Target, the mitochondrial alpha-ketoglutarate-dependent dioxygenase alkB homolog 7 from Pancrustacea: MTVIEDFLNEDEERSLHEEVEPYMRRLRYEFDHWDDAIHGYRETERLHWNTQNASILQRVRDVAFPPGTPQLSLVHVLDLAKEGVIKPHIDSVRFCGNTIAGLSLLSDSVMRLIHEKNREQVVDILLKRRSLYIMRNTARYEFTHEILGNAHSKFGDQIIPRGRRISVICRNEPDTTTETK
Starting binder, a nanobody: QVQLVESGGSLVQPGGSLRLSCAASGRIPKNAVMGWFRQAPGKEREFVAAIRLSTGITNYADSAKGRFTLSRDNTKNTVYLQMNSLKPDDTAVYYCAALRFYFDADLEERIKYWGQGTQVTVSS

The predicted pose of the binder on its target:
């Protein structure tokens, strides 16, 4: 798993935030309504972005996906409230491929990876504000991942305050064994 | 508060066709996945097919490929499973399920919303 700090500058973060915020503000935060693994969130998927943000997202895709990789065109926007949490999970293998690339907006956070077969293998990853994470292969398929809630947000011995966090996530198409055209 | 109601299960001869429906009531996220699982007598429940509501992209189990077609009608919050060339091995209770796009890979334990099932019997 890779983290590229300062992938966005302040203007680029503001540009992404300003484009998504009108749509996010109209959504309610979900707590224990739809899903047991994620609480205090709201989300959407977007195909069309303004020229500046489309360029930013193309930079993400160029870094994260090898040439010729079939990519999912919809970009996932997930808004996690200050009190919200993402519990350990693995993303859908039926609908998502081996690479998840996420931008972190508004807040630092700690992502915790735990290996499914060897639960003693725990890795904490610091996701700085305006960084890009790229999760692929073993980290994508053999580890659960979570975003720690503010009450538990530490990296080593350092407290990492976690506020409202928006992630902007690009994914590639799943492996071809089950797709219908 | 989502409720899923299946319909269309019936007795049919081998080689016949059936169309199952699953209507969802309540609020369904745009990025939700709806799908079908089935359970034959004495067997574990198995995945049949699923569709991502926002895109229409489908995923089929090997046993369903080429014979079953999953489609959606977002104006009615309904998905349809068209089953053709039915075989006795397709006899099962068919369950509709709804899940978030992120949760996958043997997600049956995490699926919160299930229908009550509709019986499909393929027999001469």
């Amino acid at each position: 798993m890779t983290v590229i700090e300062d992938f966005l500058n302040e203007d680029e973060e503001r540009s992404l935030h300003e484009e998504v915020e009108p749509y996010m503000r109209r959504l309610r935060y979900e707590f224990d309504h739809w899903d047991d693994a994620i609480h205090g969130y709201r989300e959407t998927e977007r195909l069309h972005w303004n020229t500046q943000n489309a360029s930013i997202l193309q930079r993400v895709r160029d870094v994260a996906f090898p040439p010729g990789t079939p990519q999912l065109s919809l970009v996932h926007v997930l808004d996690l409230a200050k009190e919200g949490v993402i519990k350990p999970h693995i993303d859908s293998v039926r609908f998502c491929g081996n690479t998840i690339a996420g931008l972190s907006l508004l807040s630092d956070s700690v992502m915790r990876l735990i290996h499914e077969k060897n639960r003693e293998q725990v890795v904490d990853i610091l996701l700085k504000r305006r960084s890009l994470y790229i999760m692929r292969n073993t980290a994508r398929y053999e580890f659960t991942h979570e975003i720690l809630g503010n009450a538990h947000s530490k990296f080593g011995d350092q407290i990492i305050p976690r506020g409202r966090r928006i992630s902007v996530i690009c994914r590639n198409e799943p492996d071809t064994t089950t797709e219908t055209k | 508060q989502v409720q899923l109601v299946e319909s269309g299960g019936s007795l049919v001869q081998p080689g016949g066709s059936l169309r199952l429906s699953c209507a969802a009531s309540g609020r369904i996220p745009k990025n939700a996945v709806m799908g079908w699982f089935r359970q034959a007598p004495g067997k574990e429940r198995e995945f049949v097919a699923a569709i991502r509501l926002s895109t229409g992209i489908t995923n089929y189990a090997d046993s369903a490929k080429g014979r079953f077609t999953l489609s959606r009608d977002n104006t009615k919050n309904t998905v349809y499973l068209q089953m053709n060339s039915l075989k006795p091995d397709d006899t099962a209770v068919y369950y509709c399920a709804a899940l978030r796009f992120y949760f996958d890979a043997d997600l049956e334990e995490r699926i919160k919303y299930w229908g009550q099932g509709t019986q499909v019997t393929v027999s001469s």

Residues are numbered sequentially along each chain as shown, not by an antibody scheme. All structures and outcomes here come from a prediction model, not from measurement, and real binding may differ.

The target site mixes three kinds of surface. Trp34 offers a broad aromatic face, with the acids Glu30, Asp35 and Asp36 nearby. Glu43 and Glu45 form a second acidic patch, close to Phe95. Arg94 adds a positive charge. The starting nanobody meets this surface with all three CDRs: Arg27 and Asn31 from CDR1, Arg52, Ser54 and Asn59 from CDR2, and a long CDR3 that includes Arg100, Phe101 and Tyr102. This design is the first reference.

The first variant combines valine 33 to lysine in CDR1 with arginine 100 to lysine in CDR3, and it strongly underperforms the reference in silico. In the reference, Val33 packs against target Phe95, while Arg100 pairs with Asp35 and Glu43 and lies along Trp34, Ile38 and Tyr41. With both lysines, the model finds no reliable placement. A likely factor is the charge that Lys33 brings to a spot where a nonpolar side chain met an aromatic ring. The reference stays.

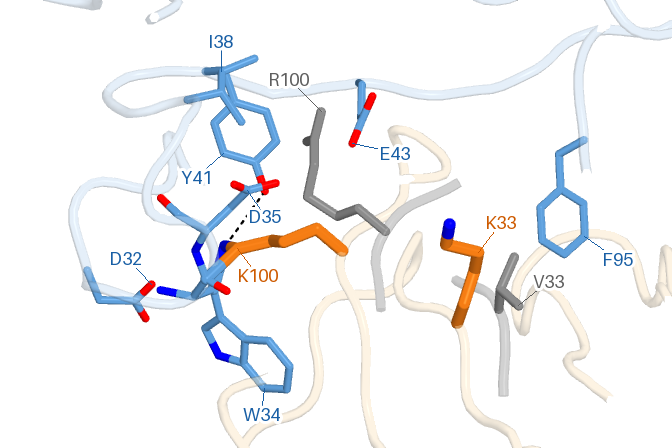
Valine 33 to lysine and arginine 100 to lysine near target Trp34, Asp35, Glu43 and Phe95, with the old side chains in gray, the new ones in orange and the target's residues in blue. The close-ups each come from a single predicted structure, whose polar contacts are dashed; the discussion ignores those that don't recur across predictions.

Next come arginine 27 to histidine in CDR1 and asparagine 59 to glutamate in CDR2. In silico, this pair underperforms. Arg27 forms a salt bridge with target Glu30; His27 keeps only a hydrogen bond and some packing there, perhaps because histidine carries less positive charge. Asn59 bonds to the backbone of Arg94 and packs on Arg94 and Phe95, whereas Glu59 hardly makes contact. Binder Asn31 also loses its bond to Glu43. The reference is unchanged.

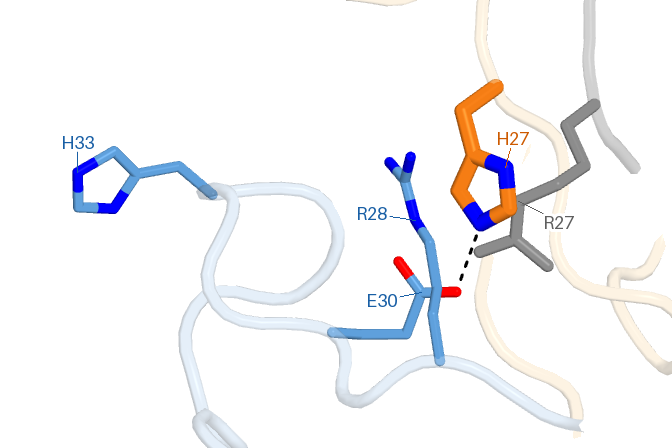
Arginine 27 to histidine beside target Arg28, Glu30 and His33.

Two CDR3 changes follow: alanine 98 to valine and tyrosine 102 to arginine. The variant strongly underperforms in silico, and again no trustworthy pose emerges. Ala98 normally sits against Trp34. Tyr102 bonds to Glu43, packs on Glu43, His76 and Arg171, and pairs backbone to backbone with Ser92. Arginine lacks the aromatic ring, which may matter here, but the two changes are not separated. The reference stands.

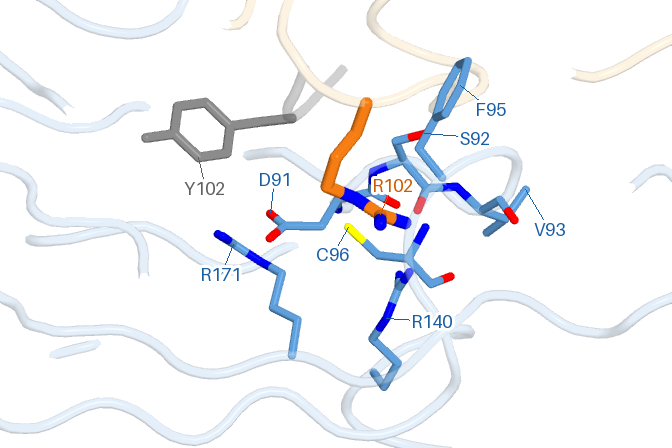
Tyrosine 102 to arginine, laid onto the earlier design's pose, near target Asp91, Ser92, Phe95 and Arg171.

Arginine 52 to tyrosine in CDR2 and arginine 110 to tryptophan in CDR3 together underperform the reference in silico. Tyr52 still packs on Phe95 and bonds to Glu45, but the salt bridge to that acid is gone. Trp110 gains packing on Ala37 and His89, where Arg110 has little contact. Asn59 drops its bond to the Arg94 backbone. The lost charge pairing probably outweighs the new aromatic contact, and the reference is kept.

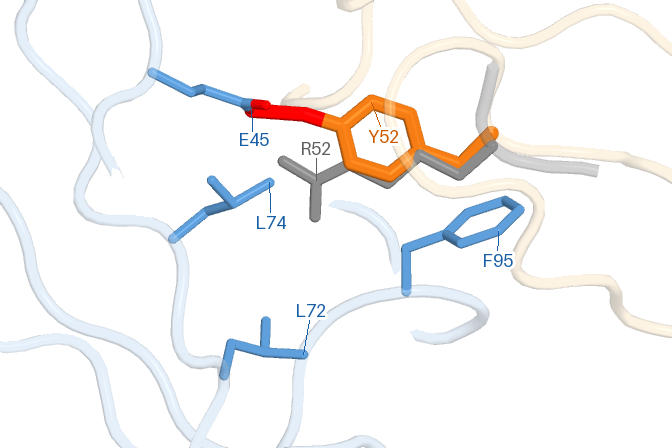
Arginine 52 to tyrosine beside target Glu45, Leu72, Leu74 and Phe95.

The next variant carries asparagine 31 to aspartate and arginine 52 to leucine, and it also underperforms in silico. Asn31 bonds to Glu43; Asp31 instead places a negative charge near that same acid, so repulsion is a plausible cost. Leu52 keeps the packing on Phe95 but cannot pair with Glu45. Contacts made by Asn59 and the backbone of Tyr102 weaken as well. The reference does not move.

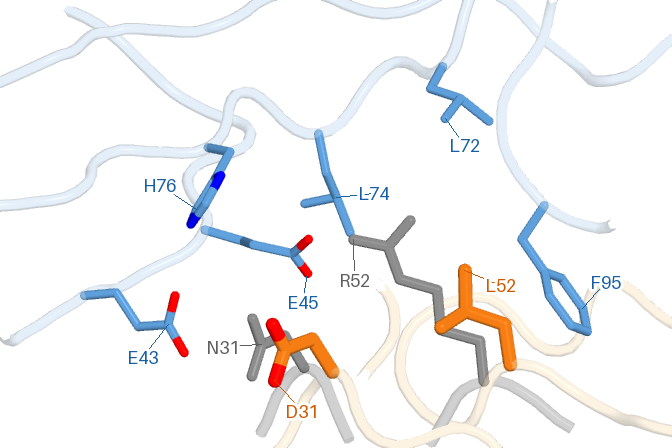
Asparagine 31 to aspartate and arginine 52 to leucine near target Glu43, Glu45 and Phe95.

With aspartate 104 to threonine and aspartate 106 to serine, both in CDR3, the variant performs on par with the reference in silico. Asp104 only grazes Ile90 and Ser92, and Thr104 gains a backbone-to-backbone bond with Ser92. Asp106 lies at the edge of Arg94, and Ser106 has no stable contact. Little is lost because little was there, it seems. Without a gain, the reference is retained.

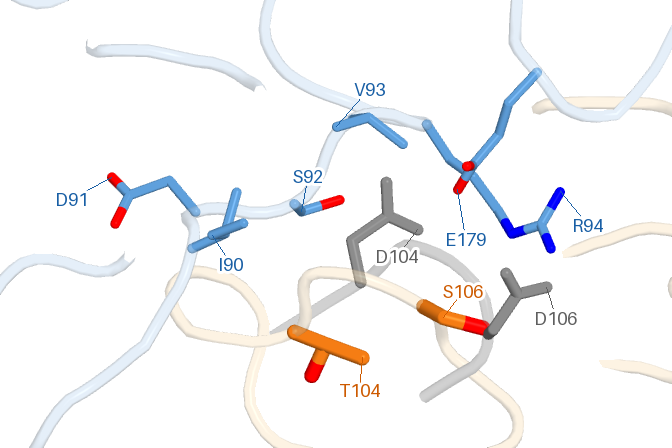
Aspartate 104 to threonine and aspartate 106 to serine near target Ile90, Ser92 and Arg94.

Phenylalanine 101 to tryptophan and alanine 105 to isoleucine, again in CDR3, outperform the reference in silico. Phe101 packs on Phe95, Cys96 and Arg171. Trp101 holds Phe95 and Arg171, gives up Cys96, and adds Leu72 and Glu45, with a hydrogen bond to the latter. Ile105, like Ala105, has only slight contact with Arg94, while Asn59 gains a bond to the Arg94 side chain. The larger aromatic surface may help, though the pair is scored together. Both changes carry forward into a new reference.

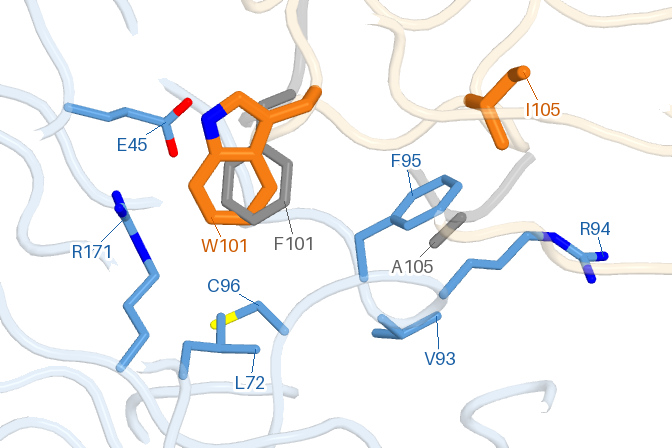
Phenylalanine 101 to tryptophan and alanine 105 to isoleucine near target Glu45, Leu72, Arg94 and Phe95.

Arginine 52 to tyrosine returns, now joined by arginine 110 to lysine. This variant underperforms in silico. Tyr52 once more trades the salt bridge with Glu45 for a hydrogen bond. Arg110 bonds to the backbone of Pro88, and Lys110 merely brushes that residue. Lys112 picks up packing on Asp35, but Asn59 loses contacts with Arg94 and Phe95. Lost charge pairing at position 52 again fits the result, and the reference holds.

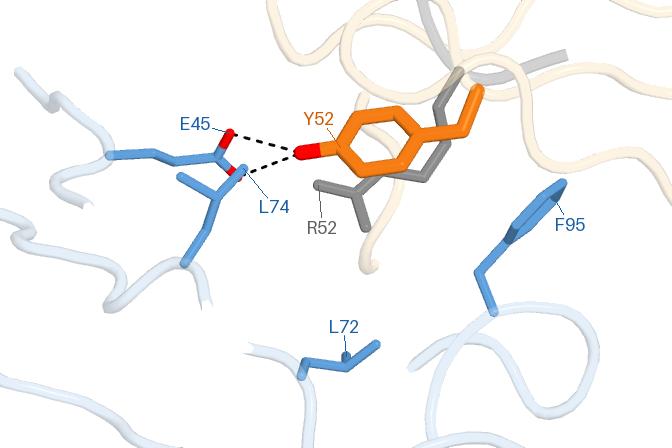
Arginine 52 to tyrosine, in the later reference, beside target Glu45, Leu74 and Phe95.

Arginine 100 to histidine and tyrosine 102 to glutamine make the next variant, which underperforms in silico. His100 keeps a bond to Glu43 but none of the contacts with Trp34, Tyr41 or Asp35. Gln102 turns to Asp91 and retains the backbone pairing with Ser92, yet leaves Glu43 and His76. Trp101 also loses several contacts. Here too an aromatic ring disappears from position 102, a possible part of the cost. The reference stays in place.

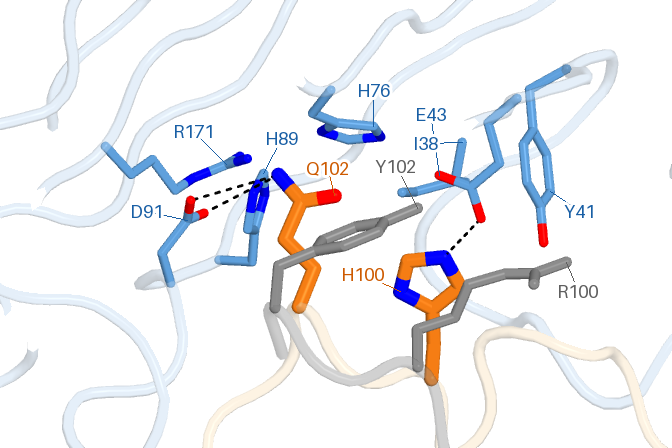
Tyrosine 102 to glutamine and arginine 100 to histidine near target Tyr41, Glu43, His76 and Asp91.

Serine 54 to arginine in CDR2, paired with aspartate 104 to asparagine in CDR3, outperforms the reference in silico. Ser54 has a single hydrogen bond to Glu45. Arg54 packs on that residue and bonds to its backbone, and its positive charge suits an acidic neighbor. Asn104 remains a marginal contact, while Ile105 now packs on Arg94. Arginine 54 is the likelier contributor, but this pair does not prove it. Both changes join the reference.

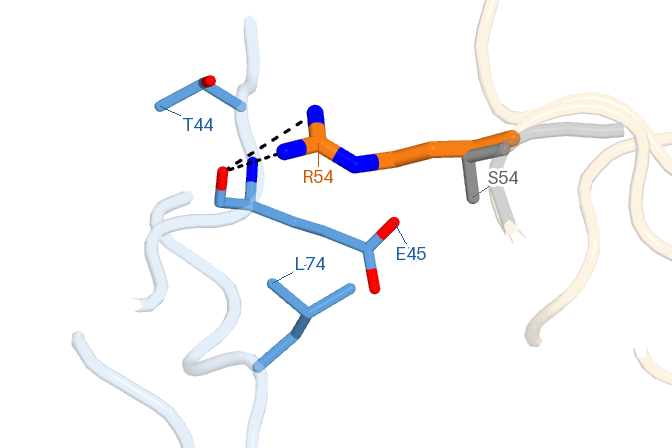
Serine 54 to arginine beside target Thr44, Glu45 and Leu74.

Arginine 100 to valine and aspartate 106 to phenylalanine strongly underperform in silico. Val100 packs on Trp34 and Asp35, and its backbone bonds to Asp35, but the salt bridges with Asp35 and Glu43 vanish. Asp106 now forms a salt bridge with Arg94; Phe106 replaces it with packing on Arg94, Thr180 and Lys181. The uncharged ring cannot answer Arg94's charge, which may contribute. The reference remains.

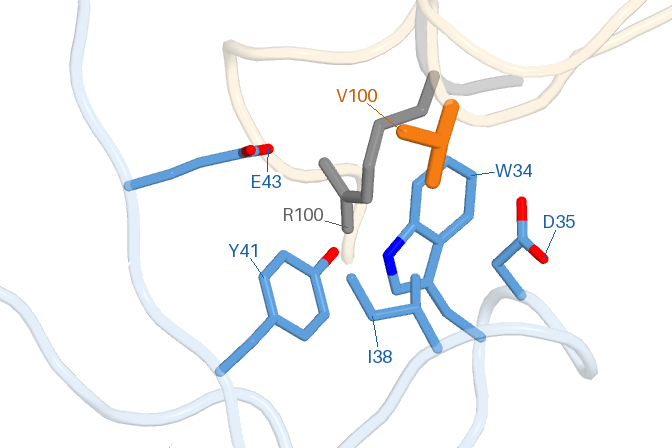
Arginine 100 to valine near target Trp34, Asp35, Tyr41 and Glu43.

The variant with arginine 27 to tyrosine and isoleucine 105 to asparagine underperforms in silico. In this reference Arg27 sits near target Arg28, a like charge, and Tyr27 makes a backbone bond to Trp34 instead. Asn105 still packs on Arg94 and adds a backbone bond to it. Lys112 even gains a salt bridge with Asp36, while Asn59 and Trp101 each lose a contact. These mixed contacts do not clearly explain the drop. The reference is kept.

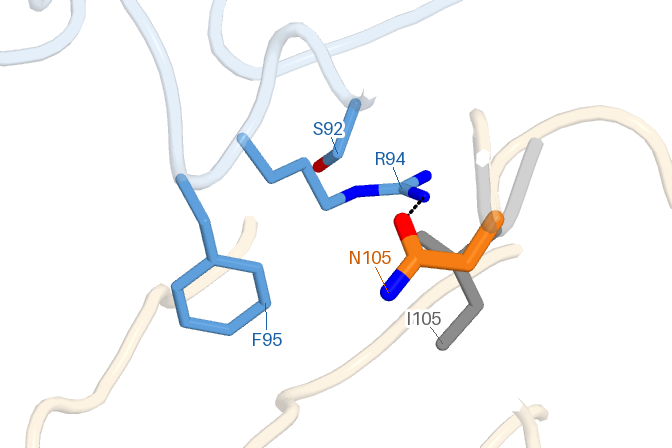
Isoleucine 105 to asparagine near target Ser92, Arg94 and Phe95.

Isoleucine 28 to valine in CDR1 and arginine 100 to leucine in CDR3 outperform the reference in silico. Val28 loses the packing on Trp34. Leu100 gives up the salt bridges with Asp35 and Glu43 but packs on Trp34 and Asp35. Elsewhere, Arg54 forms a salt bridge with Glu45, and Lys112 does so with Asp36. A nonpolar side chain may suit Trp34, although Val100 fared badly alongside a different partner. Both changes enter the reference.

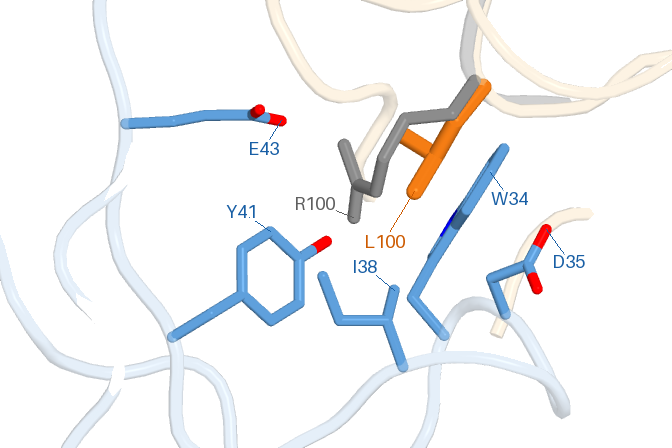
Arginine 100 to leucine near target Trp34, Asp35, Ile38, Tyr41 and Glu43.

Arginine 54 to serine, a reversal, is combined with tyrosine 102 to aspartate. The variant strongly underperforms in silico, with no dependable pose. It removes the positive charge that pairs with Glu45 and the ring that packs on Glu43 and His76. Aspartate near Glu43 would also set like charges together, a reasonable suspicion but not one the pair isolates. The reference persists.

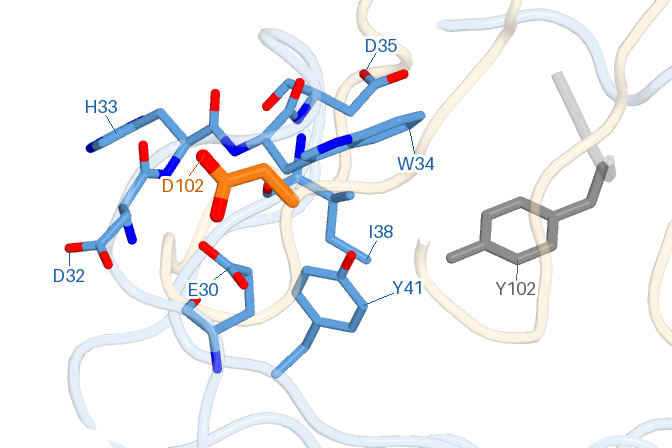
Tyrosine 102 to aspartate, laid onto the earlier design's pose, with target Glu30, His33, Trp34 and Asp35 drawn.

Arginine 52 to tyrosine and lysine 112 to asparagine strongly underperform in silico. Tyr52 keeps a hydrogen bond and packing at Glu45, without the salt bridge. Asn112 still packs on Asp36 but loses both its salt bridge there and the bond to the His33 backbone. Two positive charges leave an acidic surface, a plausible reason for the size of the drop. The reference is unaltered.

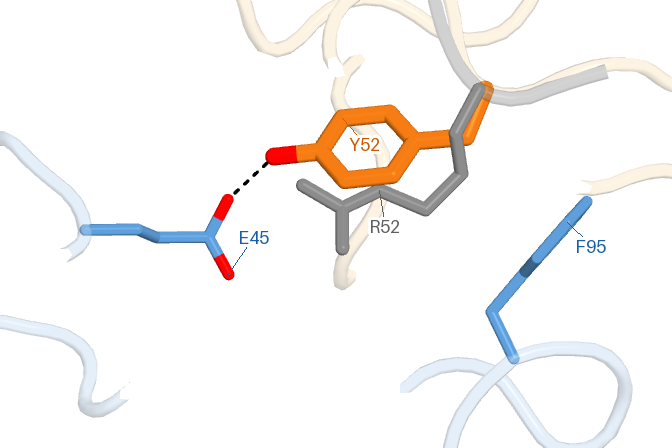
Arginine 52 to tyrosine, in the current reference, beside target Glu45 and Phe95.

Two reversals, arginine 54 to serine and leucine 100 to arginine, also strongly underperform in silico. Ser54 retains only a hydrogen bond to Glu45. Arg100 recovers its salt bridges with Asp35 and Glu43 and its contact with Tyr41, so a longer list of contacts does not bring a better prediction. Losing the charge at position 54 may weigh heavily, but the changes are not scored apart. The reference stays.

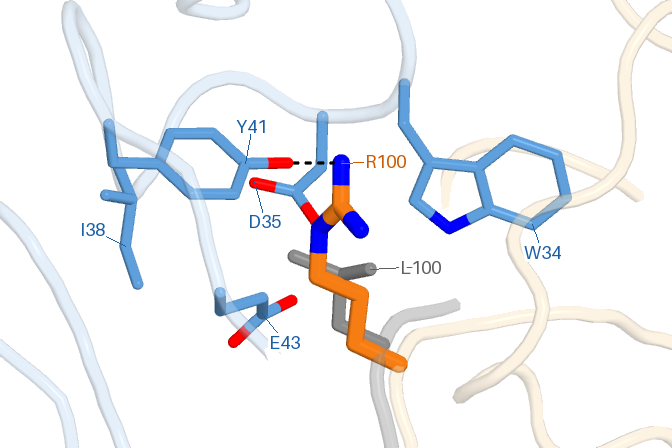
Leucine 100 to arginine near target Trp34, Asp35, Tyr41 and Glu43.

Tryptophan 101 to glutamate and arginine 110 to lysine strongly underperform in silico. Trp101 packs on Glu45, Phe95 and Arg171; Glu101 instead sits close to Glu43 and Glu45, where repulsion is likely. Lys110 loses the bond to the Pro88 backbone. Tyr102 gains a bond to His76, which does not rescue the variant. The reference is not replaced.

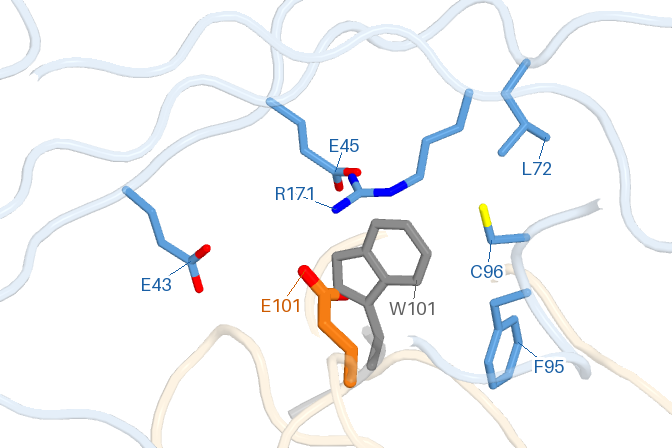
Tryptophan 101 to glutamate near target Glu43, Glu45, Phe95 and Arg171.

The best design is therefore the reference carrying valine 28, arginine 54, leucine 100, tryptophan 101, asparagine 104 and isoleucine 105. It strongly outperforms the starting nanobody in silico, and its interface is predicted with confidence.

Final design: QVQLVESGGSLVQPGGSLRLSCAASGRVPKNAVMGWFRQAPGKEREFVAAIRLRTGITNYADSAKGRFTLSRDNTKNTVYLQMNSLKPDDTAVYYCAALLWYFNIDLEERIKYWGQGTQVTVSS

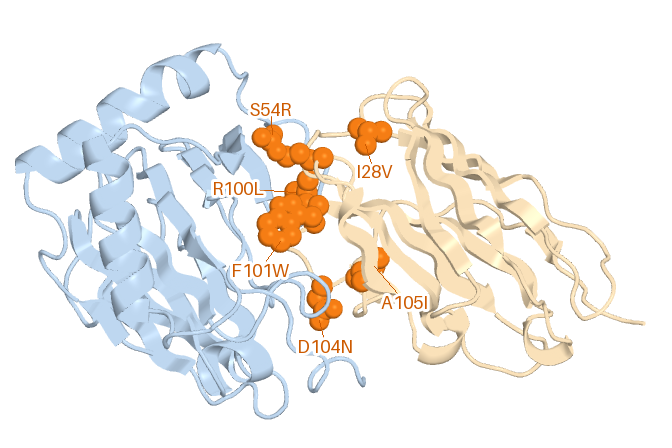
The whole final complex, with the target in pale blue, the binder in pale orange and the side chains that differ from the start as orange spheres.

For this target, the predictions favor positive side chains facing the acids: arginine at 52 and 54 for Glu45, and lysine at 112 for Asp36. Every replacement tried at 52 underperforms, though always with a partner change. Position 101 favors a large aromatic, tryptophan over phenylalanine in the pairing tested, and tyrosine looks valuable at 102, where arginine, glutamine and aspartate all sit in losing variants. Near Trp34, leucine at 100 appears in the best design, but the mixed results at that position make this a tentative preference. Around Arg94, the predictions favor keeping Asn59, Ile105 and Asp106, with the evidence at 106 depending on the reference: serine is neutral early, and phenylalanine belongs to a poor variant later. Above all, they advise against acidic side chains near Glu43 and Glu45, as at 31, 101 and 102, and against a lysine at 33 facing Phe95. Since every variant combines two changes, each of these lessons is a hypothesis to test with single changes.